Designing a minibinder against heat shock factor 2-binding protein-like

The target is a heat shock factor 2-binding protein-like sequence from Boreoeutheria, possibly a single domain: IVSLLLDLERKEQELEQLRMDCEHFKARLETVQADSRREKKEKLALRQQLNEAKQQLLQQAEYCTEMGAAACTLLWGVSSSEDVVKAILGGDKALKFFNITGQTMESFVKSLDGDVKELDSDENQFVFALAGIVTSKSFF

The starting design is an 83-residue minibinder: DEEEFFRRLLELLDRLREALEKGDPEAVVEILLSDEFLDHLEGFRRFLDEMNRYRRDGDDDDDEEDARELFRLFMRFPRRAFQ

Folding the sequences together gives this model.
């Protein structure tokens, strides 16, 4: 009888310890779950910021393409005018002008590099016009 | 500010376009040899060099394919503005 009562008390203590352990692990699980939800919200906010930055970069890249294309078209028009070319060659800044324009066109052509084969026929004609301008740099 | 820089460069290119259309070679030369035009054109070159460096540095990035696709779209010249 006494040994059975001692065994019962021991099992009751073991059950209470297990209950306390379960409550401890449950509290830890709730903490981990709360941390996981906070990290997911932070990841979502960072992804939104990344998407906004990508859209801004797209707009800047469009500006660069349009600016470069405009500059090349206008400089190509300039190169076909003998009066303008002669006046530039006779000026104090001829070397500065051709160095800066040549370097800028070279950098723009490099920004197009690798995609020339995939451009339509109009864009290919533009790239060949750029090559003509760069070749004209050596004429001076 | 980059937005103001590009706005000013576009304004200079538009004045150059007008001078070319009028057939005024003295105005064209004045614009092309001005310090303002040459400085903006050199600043544009530096911006292009930075973009080109960024593109090369991103070649191994998982997002690079999306950037390449967008870059190809930007290679299409908007002909309406300058024809």
């Amino acid at each position: 009888i006494v040994s059975l009562l001692l065994d019962l008390e021991r099992k009751e203590q073991e059950l209470e310890q297990l209950r306390m352990d379960c409550e401890h692990f449950k509290a830890r699980l709730e903490t981990v779950q709360a941390d996981s939800r906070r990290e997911k919200k932070e990841k979502l906010a960072l992804r939104q910021q990344l998407n906004e930055a990508k859209q801004q970069l797209l707009q800047q890249a469009e500006y660069c393409t349009e600016m470069g294309a405009a500059a090349c078209t206008l400089l190509w028009g300039v190169s076909s005018s003998e009066d303008v070319v002669k006046a530039i060659l006779g000026g104090d800044k001829a070397l500065k002008f051709f160095n800066i324009t040549g370097q800028t066109m070279e950098s723009f052509v490099k920004s197009l590099d690798g995609d020339v084969k995939e451009l339509d026929s109009d864009e290919n004609q533009f790239v060949f016009a750029l090559a003509g301008i760069v070749t004209s740099k050596s004429f001076f | 500010d980059e937005e103001e820089f590009f706005r000013r460069l576009l304004e200079l290119l538009d004045r150059l376009r007008e001078a070319l259309e009028k057939g005024d070679p003295e105005a064209v030369v004045e614009i092309l040899l001005s310090d303002e035009f040459l400085d903006h054109l050199e600043g544009f070159r530096r911006f292009l060099d930075e973009m080109n460096r960024y593109r090369r540095d991103g070649d191994d990035d998982d997002d690079e394919e999306d950037a390449r696709e967008l870059f190809r779209l930007f290679m299409r010249f908007p002909r309406r503005a300058f024809q």

Its four helices meet a largely helical surface. Helix 1 lays F6, L9, L10 and L13 along target C64, M67, A71 and L74. Helix 2 covers target V78, V84 and F97, helix 3 runs from target K96 to S111, and helix 4 reaches target L58, A61 and T65. All structures, and the effect of every swap, are computed predictions rather than measurements.

Each candidate is compared with the parent sequence, the best design so far. Residues belong to the binder unless labelled as the target's.

1. The L13I/R76K candidate is expected to bind far more weakly than the parent sequence. L13 packs against target A71 and L74, whereas I13 meets only target A70. Isoleucine branches nearer the backbone and may fit poorly here, although K76 also loses arginine's faint contact with target D120 and E123.

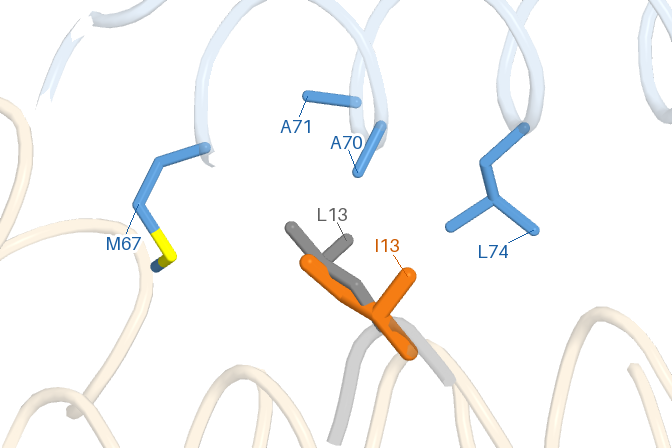
L13I near target M67, A70, A71 and L74, with the old side chain gray, the new one orange and target residues blue. These views use one predicted model apiece and draw its polar contacts as dashes; the text follows the consensus of the predictions, so the two can differ.

2. In the computed complex, V29A/L48F/L70I binds far less favorably than the parent sequence. A29 trades target V84 for I88, F48 keeps target S107 and F108 but loses C64, and I70 moves from target L58 to L57. All three remain hydrophobic, suggesting that shape matters too.

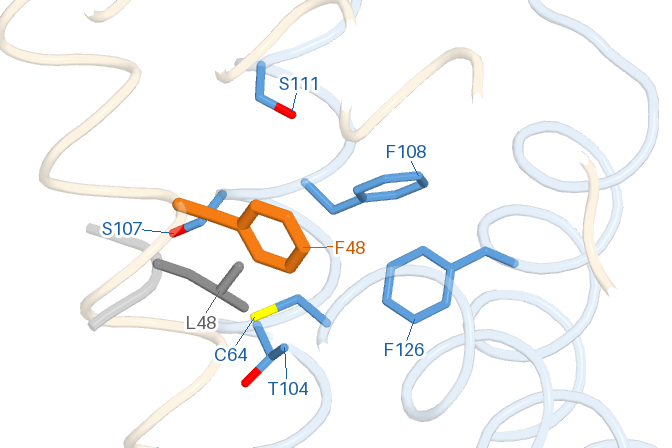
L48F beside target C64, T104, S107, F108, S111 and F126.

3. For binding, V28F/S34Y is predicted to be very detrimental. V28 in helix 2 rests on target V84, and loop residue S34 grazes target K93. With both enlarged to aromatics, no reliable pose emerges, perhaps through crowding.

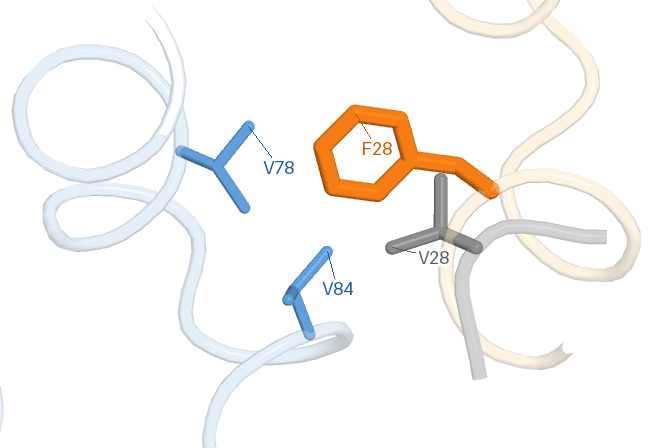
V28F beside target V78 and V84.

4. P25K/L32W is expected to bind much more weakly than the parent sequence. P25 only brushes target D83 and V84, while L32 packs against target V78 and F97. Tryptophan may be too bulky there, but the candidate cannot be placed well enough to tell.

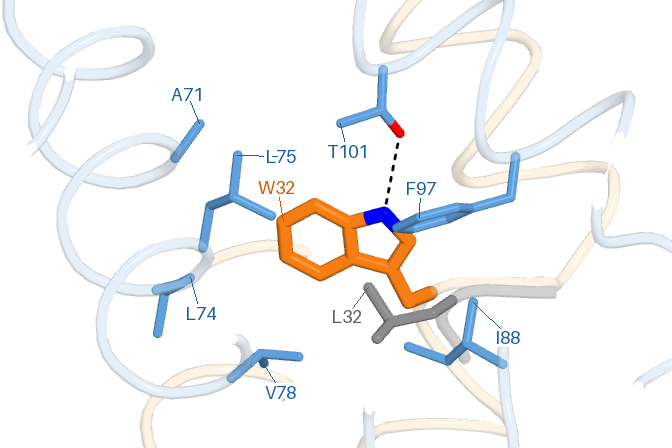
L32W among target A71, L74, L75, V78, I88, F97 and T101.

5. The modelled F6I/F82Y candidate binds much less favorably than the parent sequence. I6 keeps target M67 but loses C64, plausibly because it is shorter than phenylalanine. In the tail, Y82 gives up the contact with target A70. The binder shifts, and helix 4 loses target L58, A61 and L112.

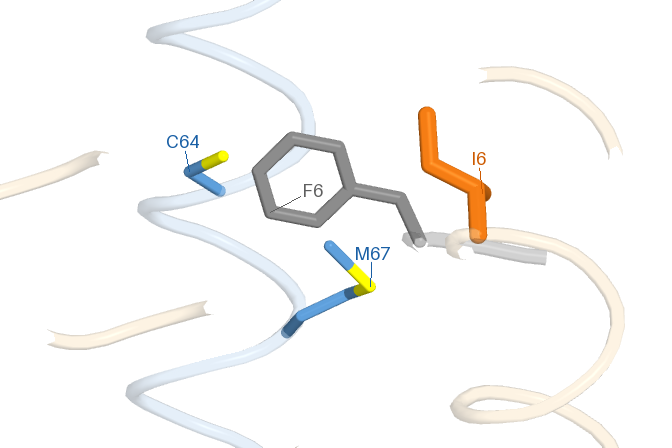
F6I beside target C64 and M67.

6. L38W/L41N/F74T is expected to harm binding severely. In the parent sequence, L38 and L41 cover target F97, I100 and their neighbors, while F74 lies on target A61 and T65. Added bulk at one site and smaller polar groups at the others probably disrupt this packing; the resulting placement is uncertain.

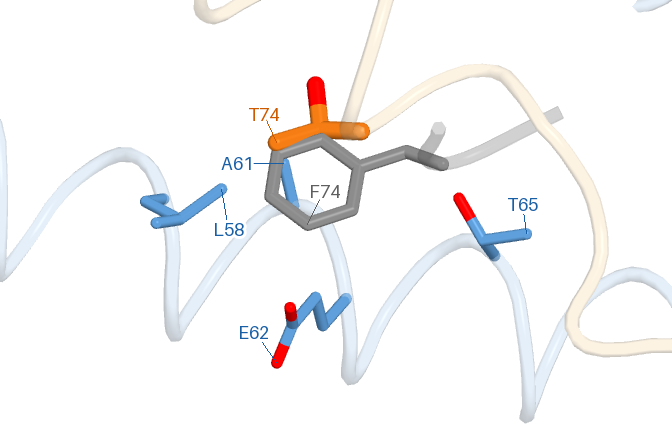
F74T near target L58, A61, E62 and T65.

7. E3D/F71N is predicted to bind on par with the parent sequence. Position 3 has no lasting target contact either way. N71 drops the packing of F71 against target S111, which therefore appears dispensable. Neither swap is kept.

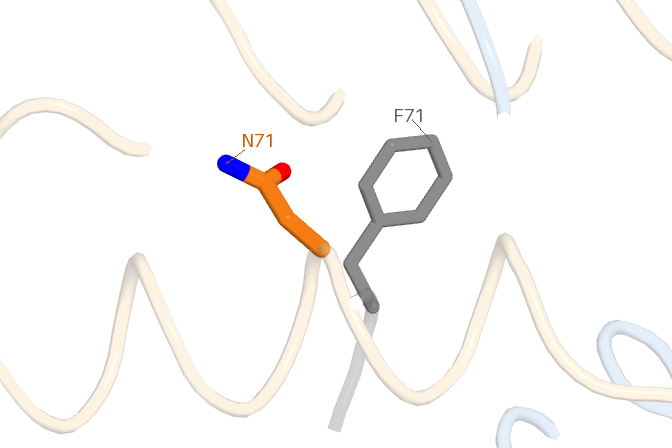
F71N, with the old binder laid onto the new pose and no target residue close enough to draw.

8. As modelled with the target, L9A/V29I binds far less favorably than the parent sequence. L9 covers target M67, and V29 meets target V84 and A87. Shrinking the first could leave a gap and enlarging the second could crowd it, but no dependable pose is available to check.

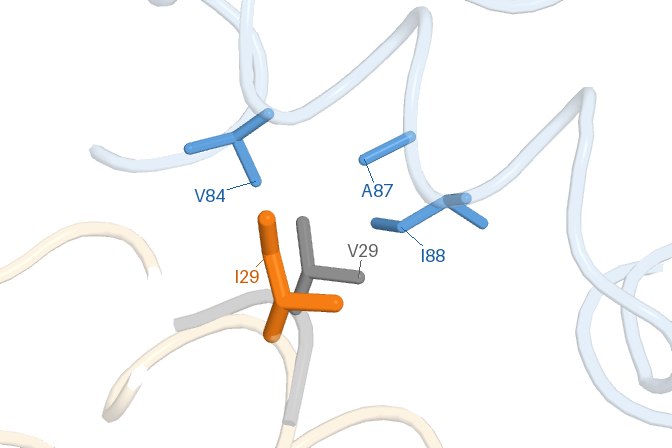
V29I near target V84, A87 and I88.

9. As far as binding goes, D63E/R79H is predicted to be neutral. These loop positions previously had no stable target contacts. E63 now touches target L50 and H79 touches target E123, but such peripheral packing seems to add little, and the parent sequence stays.

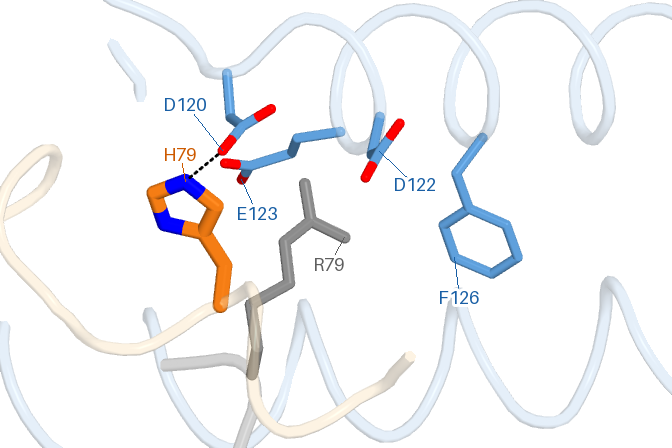
R79H near target D120, D122, E123 and F126.

10. R45M/L48K/F74M is expected to show far weaker binding than the parent sequence. R45 lies against target Q103 and T104, and L48 against target C64, S107 and F108. Burying lysine's charge at the latter site would be costly, though position 74 also loses its ring and the binder's placement is unresolved.

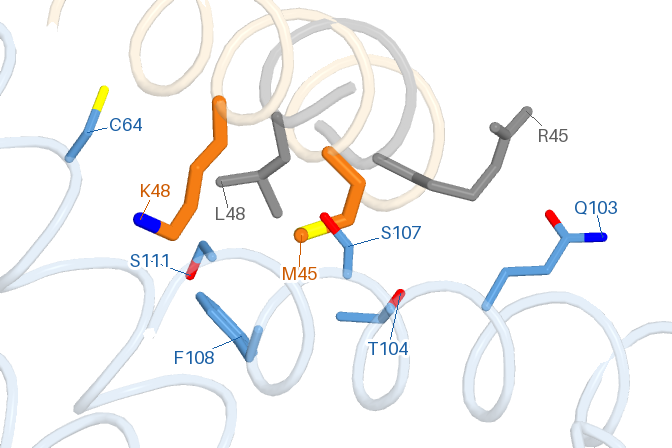
L48K and R45M near target C64, Q103, T104, S107, F108 and S111.

11. In the predicted complex, L41T/F77W binds less favorably than the parent sequence. The shorter T41 retains target I100 and the backbone hydrogen bond to target T104, but loses target T101. Loop residue W77 lacks the contact F77 made with target A69. Either loss could matter.

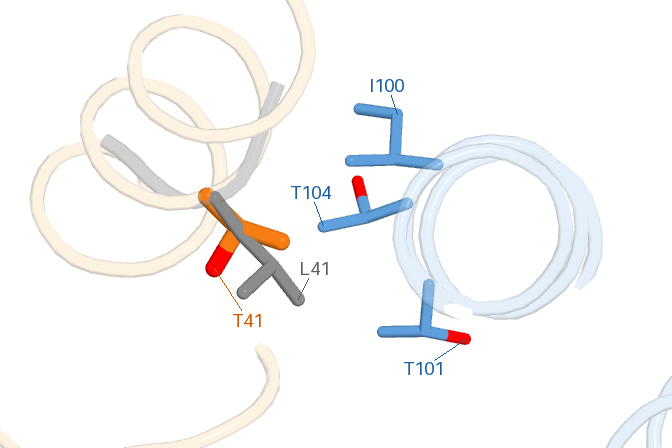
L41T beside target I100, T101 and T104.

12. F6Y/F74M/F77W is predicted to be detrimental to binding. Y6 keeps target M67 while exchanging target C64 for Y63. M74 merely skims target A61 and T65, and W77 again makes no lasting contact. A new salt bridge from D39 to target K96 apparently cannot offset the thinner packing.

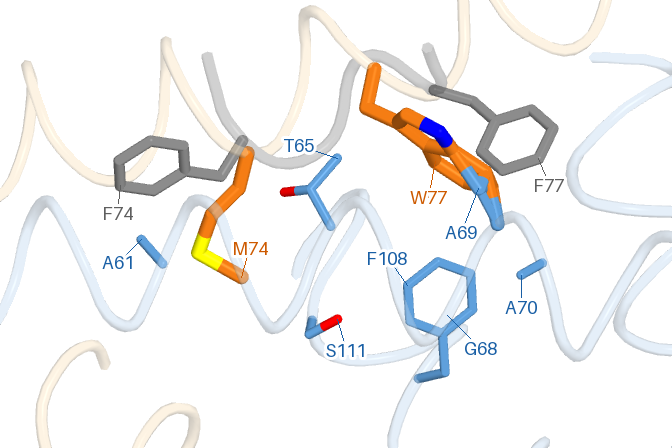
F74M and F77W near target A61, T65, G68, A69, A70, F108 and S111.

13. L41M/F44L/R68M is expected to bind more strongly than the parent sequence. M41 leaves target I100 and T101 for A71, retaining the backbone hydrogen bond to target T104. L44 keeps target C64, M67 and T104 but releases G68, while M68 remains off the interface. The pose shifts; a flexible methionine beside a smaller leucine may let helix 3 settle better, though no swap is tested alone. This candidate becomes the parent sequence.

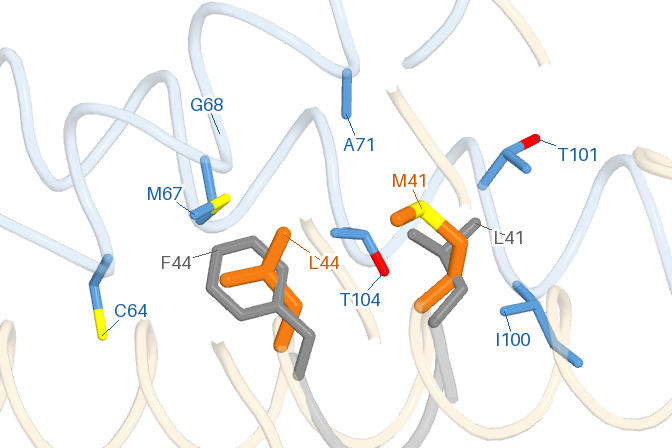
F44L and L41M among target C64, M67, G68, A71, I100, T101 and T104.

14. In the computed complex, L9W/R17Q binds far less favorably than the new parent sequence. W9 still touches target M67 and Q17 still touches target L74. However, the binder moves, and M41 returns from target A71 to I100 and T101. Tryptophan's bulk may disturb the fit.

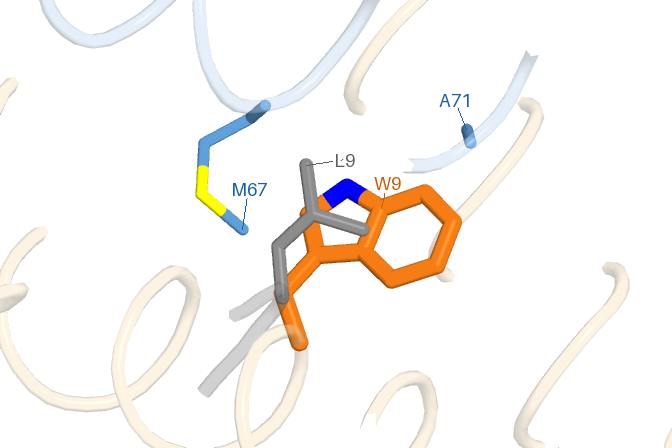
L9W beside target M67 and A71.

15. R17Q/P25A/R80E is expected to be neutral for binding and is not retained. Despite a shifted pose, Q17 preserves packing on target L74, A25 grazes target V84, and E80 stays clear of the target. Tolerance of Q17 here points toward L9W as the problem in the previous candidate.

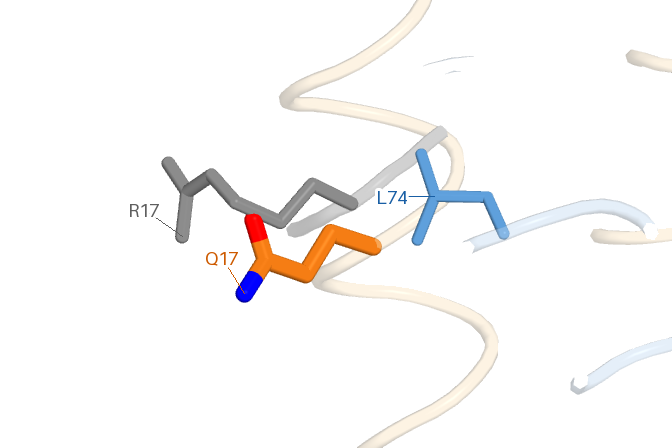
R17Q beside target L74.

16. E2S/L32W/R80K is predicted to bind far more weakly than the parent sequence. E2 only brushes target Q60 and R80 has no stable partner, whereas L32 packs against target V78 and F97. As in candidate 4, no trustworthy pose forms, strengthening the inference that tryptophan is too large at position 32.

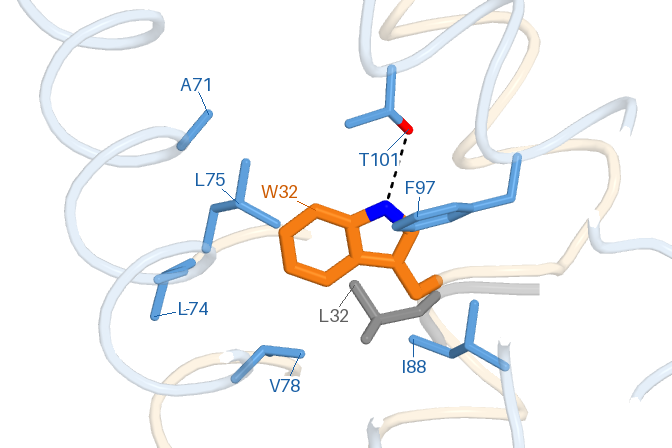
L32W surrounded by target A71, L74, L75, V78, I88, F97 and T101.

17. The modelled L16F/M51G candidate binds about as favorably as the parent sequence. F16 extends its packing from target L74 to L75 and V78, while G51 loses target S111 and scarcely reaches A61. In the shifted pose, R55 hydrogen-bonds to target A61 and T65. Gains and losses may cancel, and neither swap is kept.

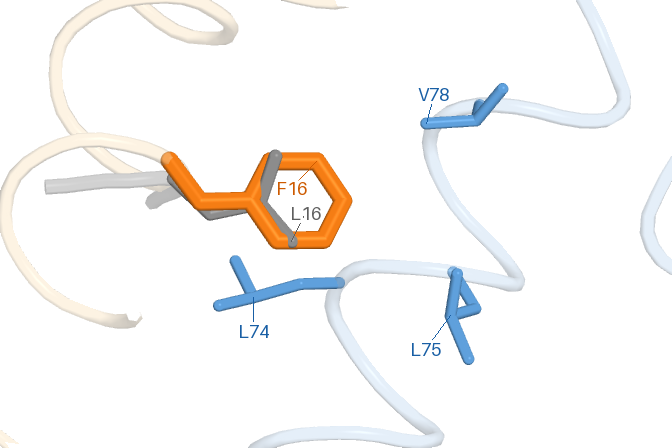
L16F beside target L74, L75 and V78.

18. For binding, L10R/F71N is predicted to be beneficial. R10 preserves packing on target M67 and adds a salt bridge to target E66, a pairing suited to arginine's long aliphatic stem and charged tip. Position 71 has no steady contact before or after. The pose shifts, bringing L73 onto target L58 and F77 onto target L58 and A61. The salt bridge is a plausible contributor, though not isolated, and both swaps are kept.

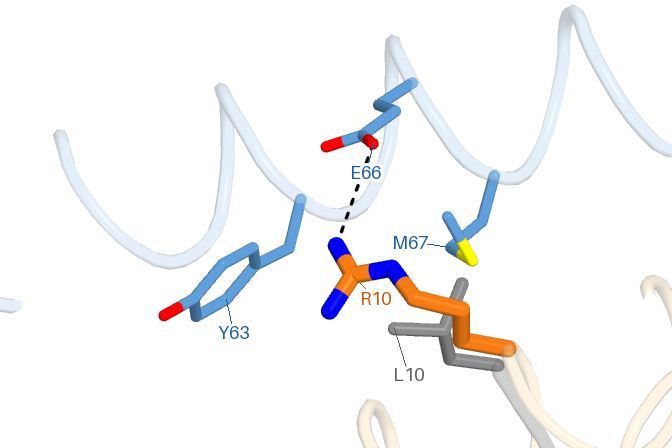
L10R near target Y63, E66 and M67.

The best design overall is candidate 18, which carries L10R, L41M, F44L, R68M and F71N and has a confidently predicted interface: DEEEFFRRLRELLDRLREALEKGDPEAVVEILLSDEFLDHMEGLRRFLDEMNRYRRDGDDDDDEEDAMELNRLFMRFPRRAFQ

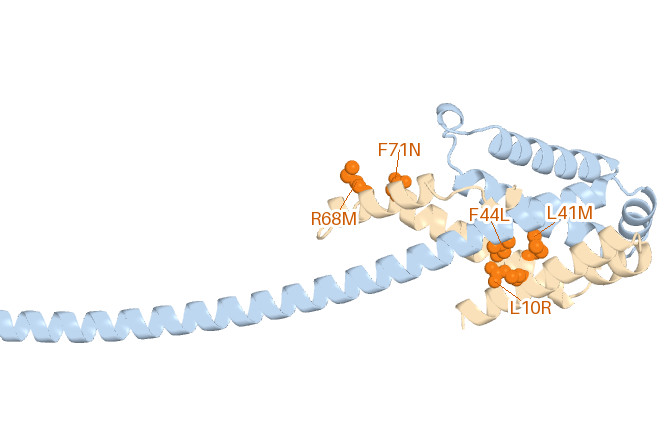
The final complex, with the target pale blue, the binder pale orange and side chains that differ from the start as orange spheres.

For this target, the predictions favor closely fitted hydrophobic side chains along the stretch from target C64 to V78. F6, L9 and L13 cover target M67, with L13 also reaching target A71 and L74. Compact V28 and V29 suit target V84, and L32 suits target V78 and F97. Helix 3 does best with L38 on target F97, flexible M41 on target A71, and L44 and L48 on target C64. Phenylalanines at 74 and 77 cover target A61.

Charged residues appear to belong around this patch: R10 pairs with target E66, D35 with target K93, and R55 with target D113. Positions 3, 17, 63, 71 and 79 seem more forgiving. Although swaps were always tested in groups, the predictions argue against tryptophan at 9, 32 or 77, against small polar residues at 41, against a buried charge at 48, and against assuming that one hydrophobic shape can replace another.